Cytidine deaminase, here from Gammaproteobacteria, is an enzyme that converts cytidine to uridine. The site in play spanned its N-terminal helix, nearby loops and strands, and a stretch close to the C-terminus.

Target sequence: MTDLQALVDELLPVARAASERAWSPFSGVQVGAVVRGPDGAHYAGCNVESASYGLTQCAERNALAAAVAAGAAVGKMDRMLIFAKGFDHISPCGACRQVISELMSEFAVIIACSDEHPPRAWTVGELFPEPFRLT

Starting design, a 94-residue minibinder with three helices: NERRKLFERVLEKILDRMEEFFEENDNAETEEEKRAFDILKLYMMARVAMRIERLFRETDENDEEVLLEKASGIRKEEEAKYPEYYEEILEHYR

Predicted complex (target, then binder):
Amino acid sequence: MTDLQALVDELLPVARAASERAWSPFSGVQVGAVVRGPDGAHYAGCNVESASYGLTQCAERNALAAAVAAGAAVGKMDRMLIFAKGFDHISPCGACRQVISELMSEFAVIIACSDEHPPRAWTVGELFPEPFRLT
Amino acid sequence: NERRKLFERVLEKILDRMEEFFEENDNAETEEEKRAFDILKLYMMARVAMRIERLFRETDENDEEVLLEKASGIRKEEEAKYPEYYEEILEHYR
């Protein structure tokens, strides 16, 4: 078993469970995400939609917010898994990519899974080679 | 869907070879070194996977042996950068 498969085996159940709690009355799309802190703790999130366009909270951002609120060290989180039920469009959106680049290590690995397709993996540095920076 | 299965076969063979590389280069003794090495393995595997995916998007080649040869070139380029990646990751997590 590869280290990549071992990471999927660890994180997928957490993200899948989170996806089941998604609140998506407008799209029906259920996404769960889990980020792993440096101490091995899991922080999960699911998408929470709003009728007001642009106020929807993505699973990735909710998981990262939970990690930060719990005291996970910014910039040192190194693993995330995203699960999208029934879809193969499972890469983070632009807003999520920006927040991921701000809160996770540039050496972090992001895995995206669905029921329909094998996992895909990215590094944060390759996913966001030129993120927006104020400084 | 035949192209996707071809990609998966090529990727699997390349990642299996990378596992051998990591076994040959596992010299970590401290907990910090072990953590950095674990991060390094996933980081390098993800980088190679992304580059092989790009190869498949940028060519219409369907010969598995030709694609495997090109993917092996990608693997070797990334493995040659191993000392730089490891040093950067150790420093980042110090």
């Amino acid at each position: 078993m590869t280290d990549l498969q071992a990471l999927v085996d660890e994180l997928l159940p957490v993200a899948r469970a989170a996806s089941e709690r998604a609140w998506s009355p407008f799209s029906g799309v259920q996404v769960g995400a889990v980020v792993r802190g440096p101490d091995g703790a899991h922080y999960a999130g699911c998408n929470v939609e709003s009728a007001s366009y642009g106020l929807t909270q993505c699973a990735e951002r909710n998981a990262l917010a939970a990690a930060v609120a719990a005291g996970a060290a910014v910039g040192k989180m190194d693993r995330m898994l995203i699960f999208a039920k029934g879809f193969d469009h499972i890469s983070p959106c632009g807003a999520c990519r920006q927040v991921i680049s701000e809160l996770m290590s540039e050496f972090a690995v992001i895995i995206a899974c669905s029921d329909e397709h094998p996992p895909r993996a990215w590094t944060v540095g390759e996913l966001f080679p030129e993120p927006f920076r104020l400084t | 869907n035949e192209r996707r299965k071809l990609f998966e076969r090529v990727l699997e063979k390349i990642l299996d070879r990378m596992e051998e590389f990591f076994e040959e280069n596992d010299n970590a003794e401290t907990e910090e070194e072990k953590r950095a090495f674990d991060i390094l393995k996933l980081y390098m595997m993800a980088r190679v996977a992304m580059r092989i995916e790009r190869l498949f998007r940028e060519t219409d080649e369907n010969d598995e042996e030709v694609l495997l040869e090109k993917a092996s070139g990608i693997r070797k380029e990334e493995e040659a950068k191993y000392p730089e990646y490891y040093e950067e990751i150790l420093e980042h997590y110090r």

All the structures and binding effects described here came from computation rather than from experiments.

The first mutant changed the binder's Leu42 to Glu and Arg47 to Tyr, and it came out far behind the start in the prediction. Leu42 had rested against the target's Asp3, Leu4 and Arg79, while Arg47 formed a salt bridge with the target's Glu126. The mutant could not be placed reliably. Putting a charge in a greasy spot and removing an ion pair were both plausible causes.

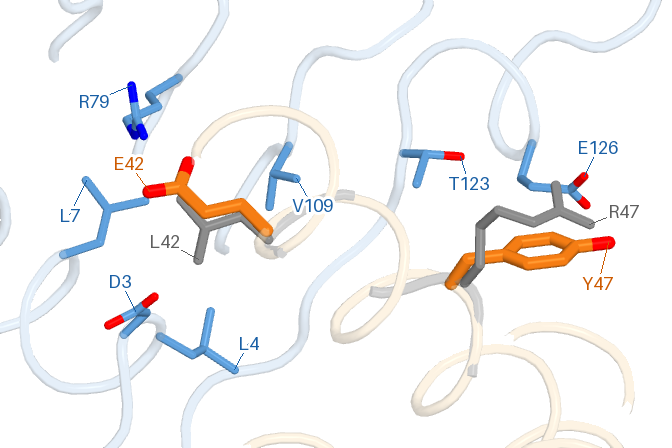
Leu42 to Glu and Arg47 to Tyr, overlaid on the earlier pose near the target's Leu4, Arg79 and Glu126, with old side chains gray, new ones orange and target residues blue. Throughout, dashed lines are the polar contacts of just the one model drawn; the text counts only contacts that most of the models share.

Swapping the binder's Lys41 to His and Ile89 to Arg gave a much poorer predicted binder, with no dependable binding position. Lys41 had paired with the target's Asp3, a job that mostly neutral histidine does poorly. Ile89 had lain against the target's Phe107, where a charge may have been unwelcome.

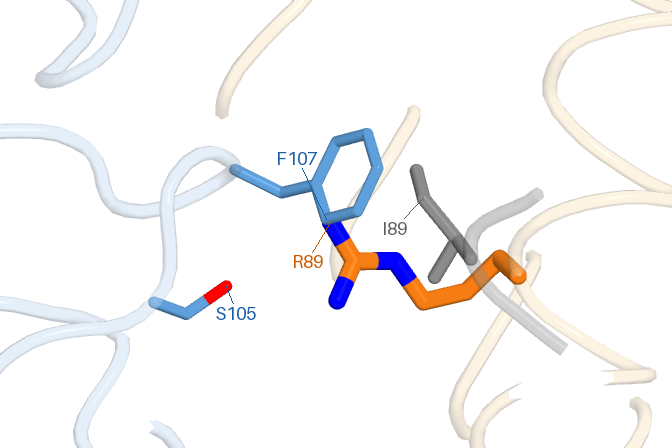
Ile89 to Arg, overlaid on the earlier pose beside the target's Ser105 and Phe107.

With Glu19 to Ile and Ala46 to Ser, the design came out behind in the prediction. The binder's Glu19 had hydrogen-bonded to the backbone of the target's Asp3, despite their matching charges, and Ala46 had touched the target's Val109. Serine may have been too polar there, but the mutant's placement was too uncertain to tell.

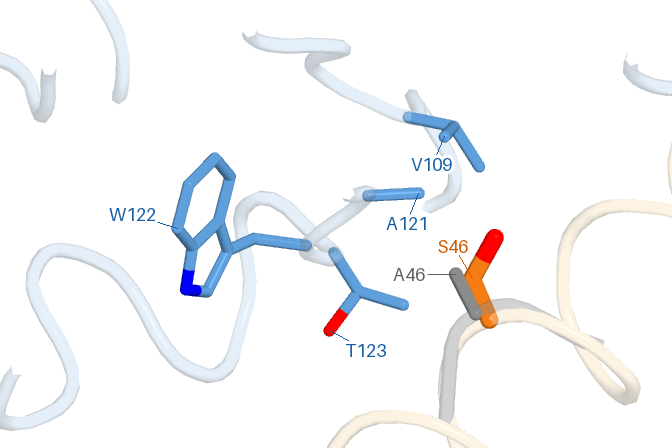
Ala46 to Ser near the target's Val109, Ala121, Trp122 and Thr123.

Arg4 to Leu together with Ile89 to Leu also made a poorer predicted binder. The binder's Arg4 had leaned on the target's His117 and Pro118 and hydrogen-bonded to the histidine, which a leucine side chain cannot do. The other swap reshaped the side chain facing the target's Phe107. Without a trustworthy model, neither could be singled out.

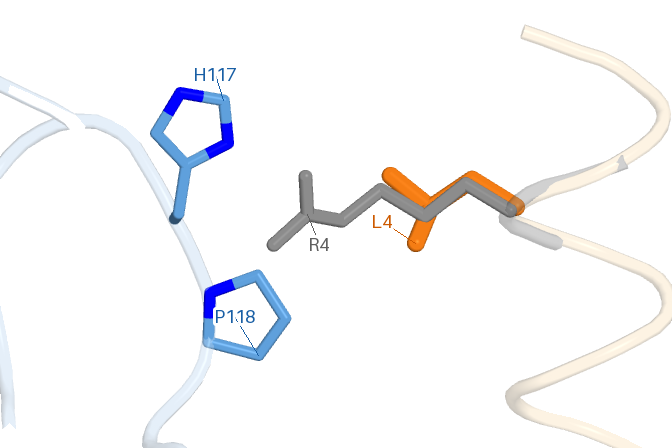
Arg4 to Leu, overlaid on the earlier pose by the target's His117 and Pro118.

A lone swap, Ile39 to Arg, fell far behind in the prediction. This isoleucine, on the binder's second helix, had sat against the target's Asp78. Arginine might seem a natural partner for an aspartate, but no convincing complex emerged. Its length, or the charge of the target's neighboring Arg79, may have interfered.

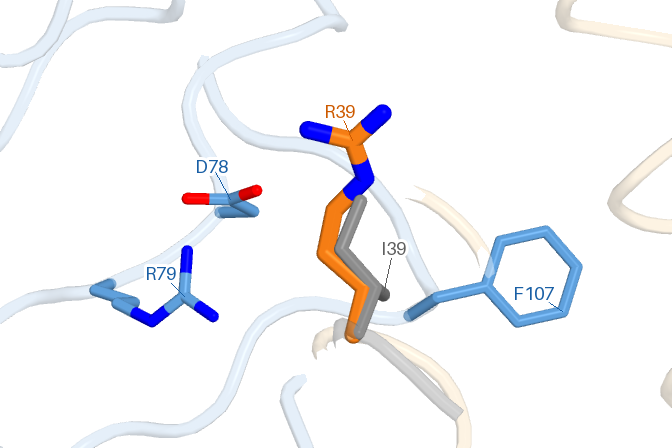
Ile39 to Arg, overlaid on the earlier pose near the target's Asp78, Arg79 and Phe107.

Met45 to Gln and Glu88 to Arg produced a much better predicted binder. The binder's Met45 had only grazed the target's Thr2 and Leu4, whereas glutamine settled against Asp3 and Leu4 and hydrogen-bonded to their backbone. The first turn of a helix has unpaired backbone NH groups, which suit an amide oxygen. On the binder's third helix, Arg88 kept its predecessor's contact with the target's Phe107 and added a salt bridge to Glu106. Either swap could have driven the gain, and both were carried forward in the best design so far.

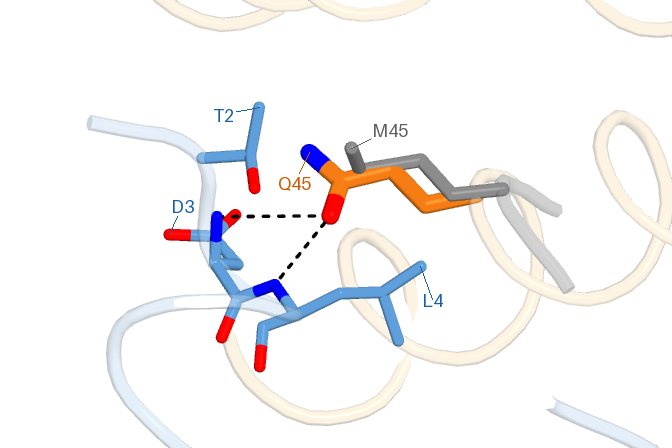
Met45 to Gln beside the target's Thr2, Asp3 and Leu4.

The next mutant, Asp38 to Glu with Tyr43 to His, came out behind that design in the prediction. The binder's Asp38 had just brushed the target's Arg79, and the longer glutamate brought its negative charge near the target's Asp3. His43 kept the tyrosine's contacts with the target's Phe107 and Thr123 and added a hydrogen bond to the Phe107 backbone. Repulsion or the smaller ring may have outweighed that bond.

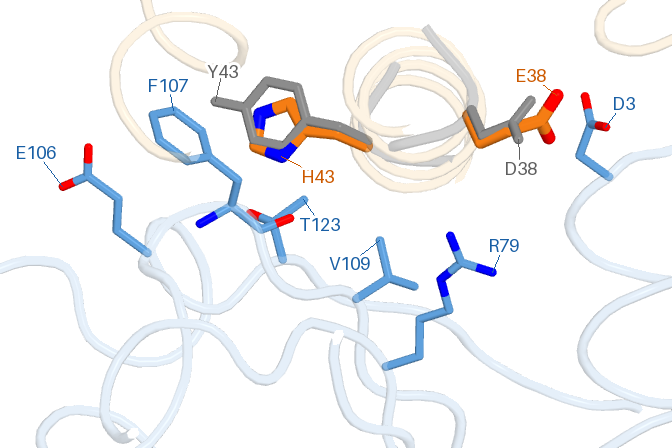
Tyr43 to His and Asp38 to Glu with the target's Asp3, Arg79, Phe107 and Thr123.

Changing Leu42 to Phe and Gln45 to Glu gave a poorer predicted binder. The binder's leucine had reached the target's Asp3, Leu4, Leu7 and Arg79, but the rigid ring met only Arg79 and Val109, losing touch with the N-terminal helix. Glu45 preserved the backbone hydrogen bonds while placing a like charge beside the target's Asp3.

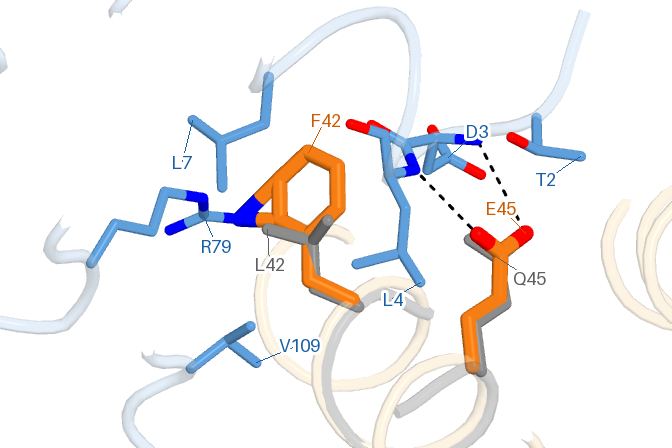
Leu42 to Phe and Gln45 to Glu among the target's Asp3, Leu4, Leu7, Arg79 and Val109.

Glu19 to Asn plus Asp38 to Ser came out ahead in the prediction, and this became the best design so far. The binder's Ser38 hydrogen-bonded to the target's Arg79, and Gln45 gained a further bond to the target's Asp3. Asn19 only skimmed the target's N-terminus, where glutamate had lain against Thr2. Shedding negative charge near Asp3 may have helped.

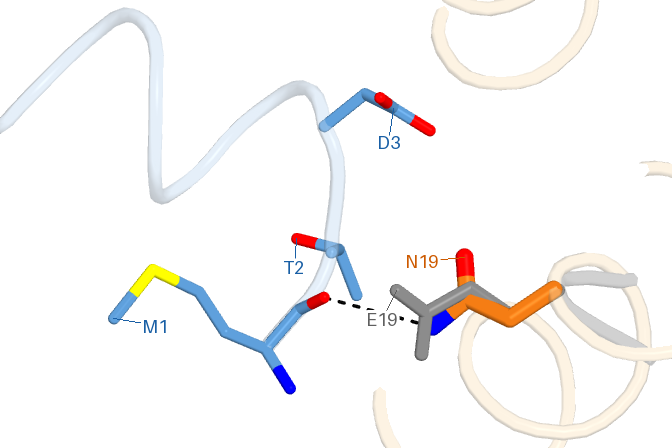
Glu19 to Asn near the target's Met1, Thr2 and Asp3.

A mutant with Ala46 to Val and Arg47 to Lys was a poorer predicted binder. The binder's valine reached beyond the target's Val109 to Ala121, Trp122 and Thr123, but lysine failed to keep the salt bridge with Glu126. The binder's Ser38 also lost its hydrogen bond, and Leu42 slipped off the target's Leu7. The extra bulk may have nudged the helix out of place.

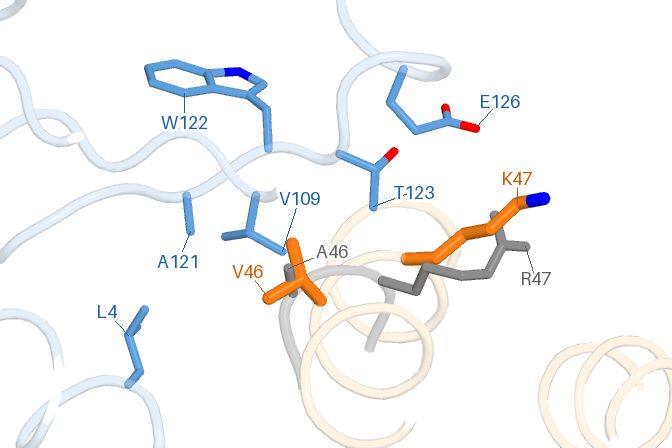
Ala46 to Val and Arg47 to Lys by the target's Val109, Trp122, Thr123 and Glu126.

Asn19 to Val and the binder's Lys76 to Glu moved the design ahead in the prediction, and both swaps stayed in the best design so far. Valine gave the binder's first helix a firmer, nonpolar contact with the target's Thr2. Position 76 had no lasting contact with the target before or after, so the interface did not explain any part it played.

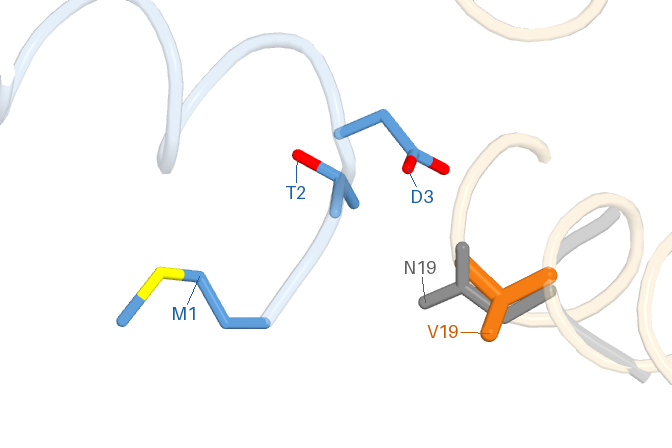
Asn19 to Val next to the target's Met1, Thr2 and Asp3.

Leu15 to Phe with Val19 to Glu left the design far behind in the prediction. Both original binder residues had touched the target's Thr2. Phenylalanine extended to the target's Leu4, but glutamate made only glancing contact with Met1, and the binder's Gln45 lost its hold on Asp3. The ring or the restored charge may have disturbed this corner.

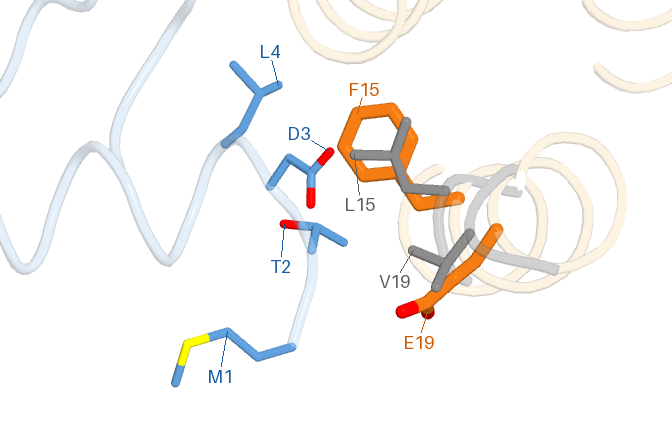
Leu15 to Phe and Val19 to Glu around the target's Met1, Thr2, Asp3 and Leu4.

The combination of Ile39 to Asn and Arg57 to Asp was a poorer predicted binder. Asp57 removed a positive binder charge near the target's Arg120 but found no partner. Asn39 traded the contact with the target's Asp78 for a hydrogen bond to the Phe107 backbone. Meanwhile the binder's Tyr93 turned to Asp78, abandoning the target's Lys76 and Ser105, which may have been the real cost.

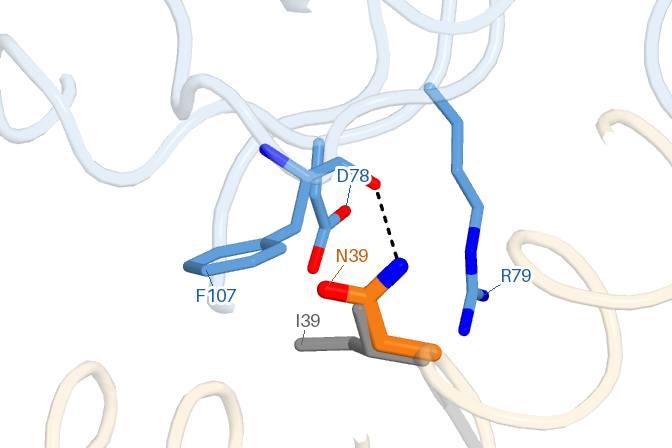
Ile39 to Asn near the target's Asp78, Arg79 and Phe107.

Glu8 to Thr and Ile89 to Lys came out far behind in the prediction. The binder's short threonine lost the contact glutamate had made with the target's Pro118. Lys89 still touched the target's Phe107 and hydrogen-bonded to Ser105, but the binder's His92 lost its own bond to that serine, so the new bond was only an exchange.

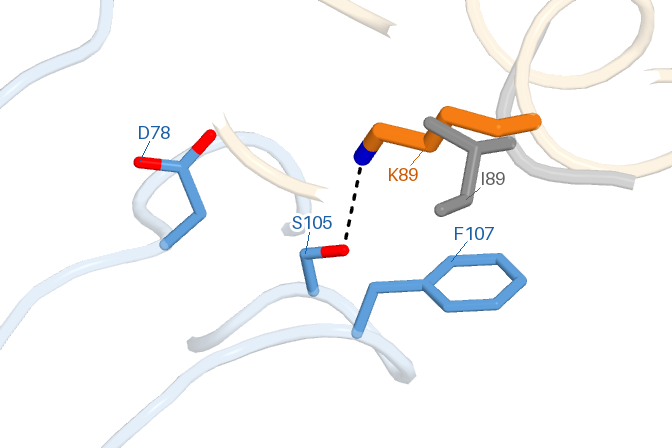
Ile89 to Lys with the target's Asp78, Ser105 and Phe107.

On its own, Gln45 to Arg made a much poorer predicted binder, one that could not be positioned with any certainty. The binder's glutamine had hydrogen-bonded to the target's Asp3 and to the backbone at the start of that helix. Arginine is longer and its side chain cannot accept hydrogen bonds, which probably mattered more than any attraction to the aspartate.

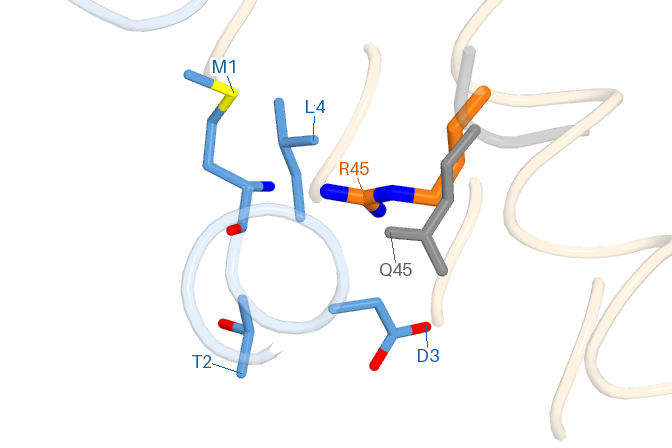
Gln45 to Arg at the target's Met1, Thr2, Asp3 and Leu4.

Another single swap, Glu8 to Tyr, came out ahead in the prediction and gave the new best design so far. Where the binder's glutamate had touched only the target's Pro118, tyrosine lay against both Pro118 and Pro119 and hydrogen-bonded to their backbone. Aromatic rings stack well on prolines, a likely reason for the gain. The binder's Arg4 also regained contact with the target's His117.

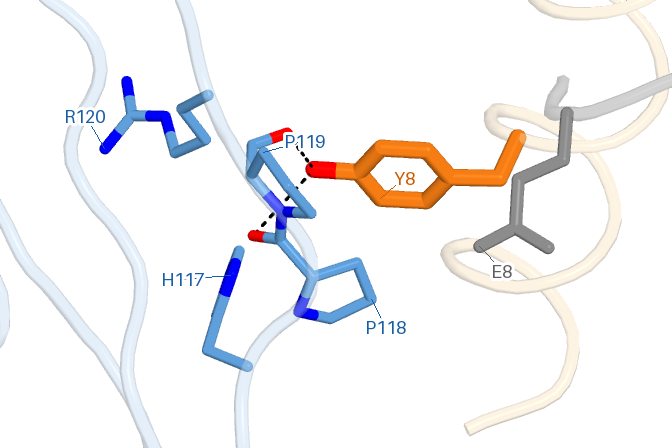
Glu8 to Tyr beside the target's His117, Pro118, Pro119 and Arg120.

Arg4 to Tyr and Tyr93 to Gln yielded a far poorer predicted binder. The binder's Tyr4 stayed against the target's His117 and Pro118, but lost the salt bridge and backbone hydrogen bond that arginine now made with the target's Asp88. At the binder's other end, Gln93 gave up the ring's contact with the target's Lys76 and the bond to Ser105, leaving just a link from its own backbone to Lys76.

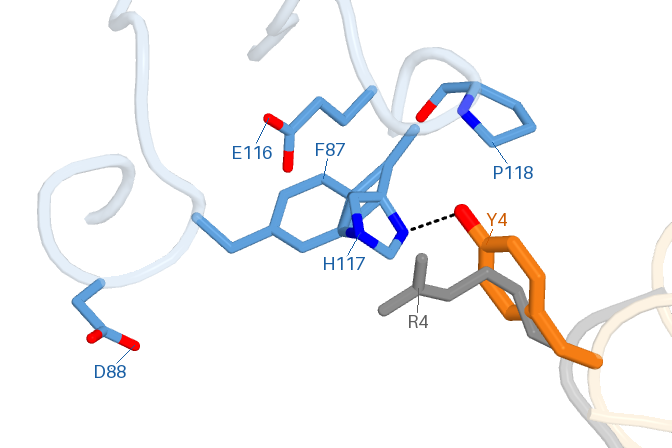
Arg4 to Tyr near the target's Asp88, His117 and Pro118.

Tyr43 to Phe with Gln45 to Glu came out about level in the prediction and was not kept. The binder's Phe43 held the same contacts with the target's Phe107 and Thr123, suggesting that the hydroxyl was dispensable. Glu45 again bonded to the target's backbone despite the nearby charge of Asp3. This hinted that Leu42 to Phe had been the costlier half of the earlier pairing.

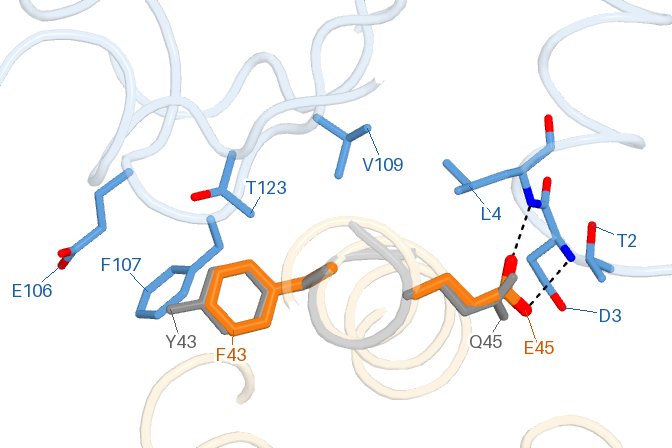
Gln45 to Glu and Tyr43 to Phe with the target's Asp3, Leu4, Phe107 and Thr123.

Pairing Tyr8 to Glu with Tyr43 to Phe gave a poorer predicted binder. The binder's Phe43 again kept its contacts, while Glu8 touched only the target's Pro118, without the backbone hydrogen bonds. Since this reversed a swap that had helped on its own, losing Tyr8 was the likelier cause.

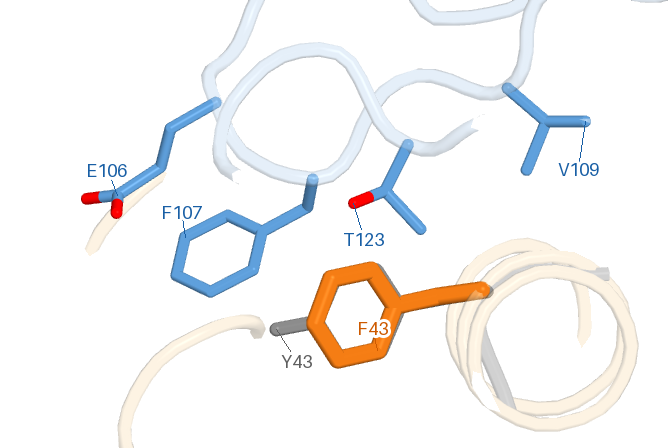
Tyr43 to Phe by the target's Glu106, Phe107, Val109 and Thr123.

The best design overall was therefore the one made by Glu8 to Tyr, which also carried Val19, Ser38, Gln45, Glu76 and Arg88. It was a far better predicted binder than the start, with a confidently modelled interface.

Final design: NERRKLFYRVLEKILDRMVEFFEENDNAETEEEKRAFSILKLYMQARVAMRIERLFRETDENDEEVLLEKASGIREEEEAKYPEYYERILEHYR

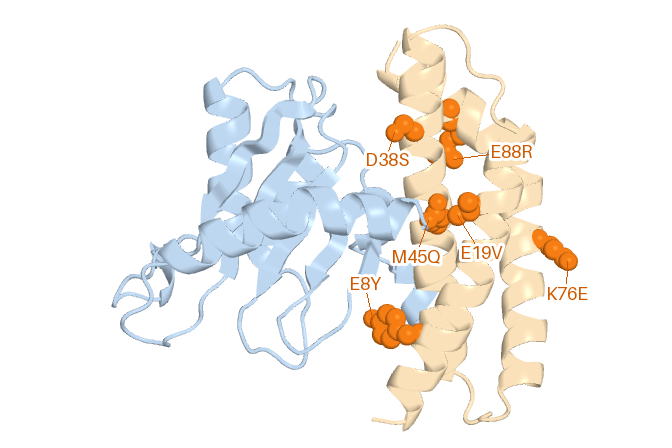
The whole final complex, with the target pale blue, the binder pale orange and side chains that differ from the start as orange spheres.

Against this target, the predictions favored a hydrogen-bond acceptor at binder position 45, glutamine or perhaps glutamate, facing the backbone of the target's Asp3 and Leu4. They also favored tyrosine at position 8 over the target's Pro118 and Pro119, and isoleucine over arginine at 39. Those preferences had support from single swaps.

The rest came from paired swaps and was less certain. The preferred binder had nonpolar side chains of modest size at Leu15, Val19, Leu42, Ala46 and Ile89, a small polar Ser38, a tyrosine or phenylalanine at 43, and Tyr93 reaching the target's Lys76 and Ser105. Its Arg4, Lys41, Arg47 and Arg88 paired with the target's Asp88, Asp3, Glu126 and Glu106, respectively. The predictions argued against arginine at binder positions 39 and 45 and, more tentatively, against acids at 19 and 38, positive charge at 89, and extra bulk at 15, 42 and 46.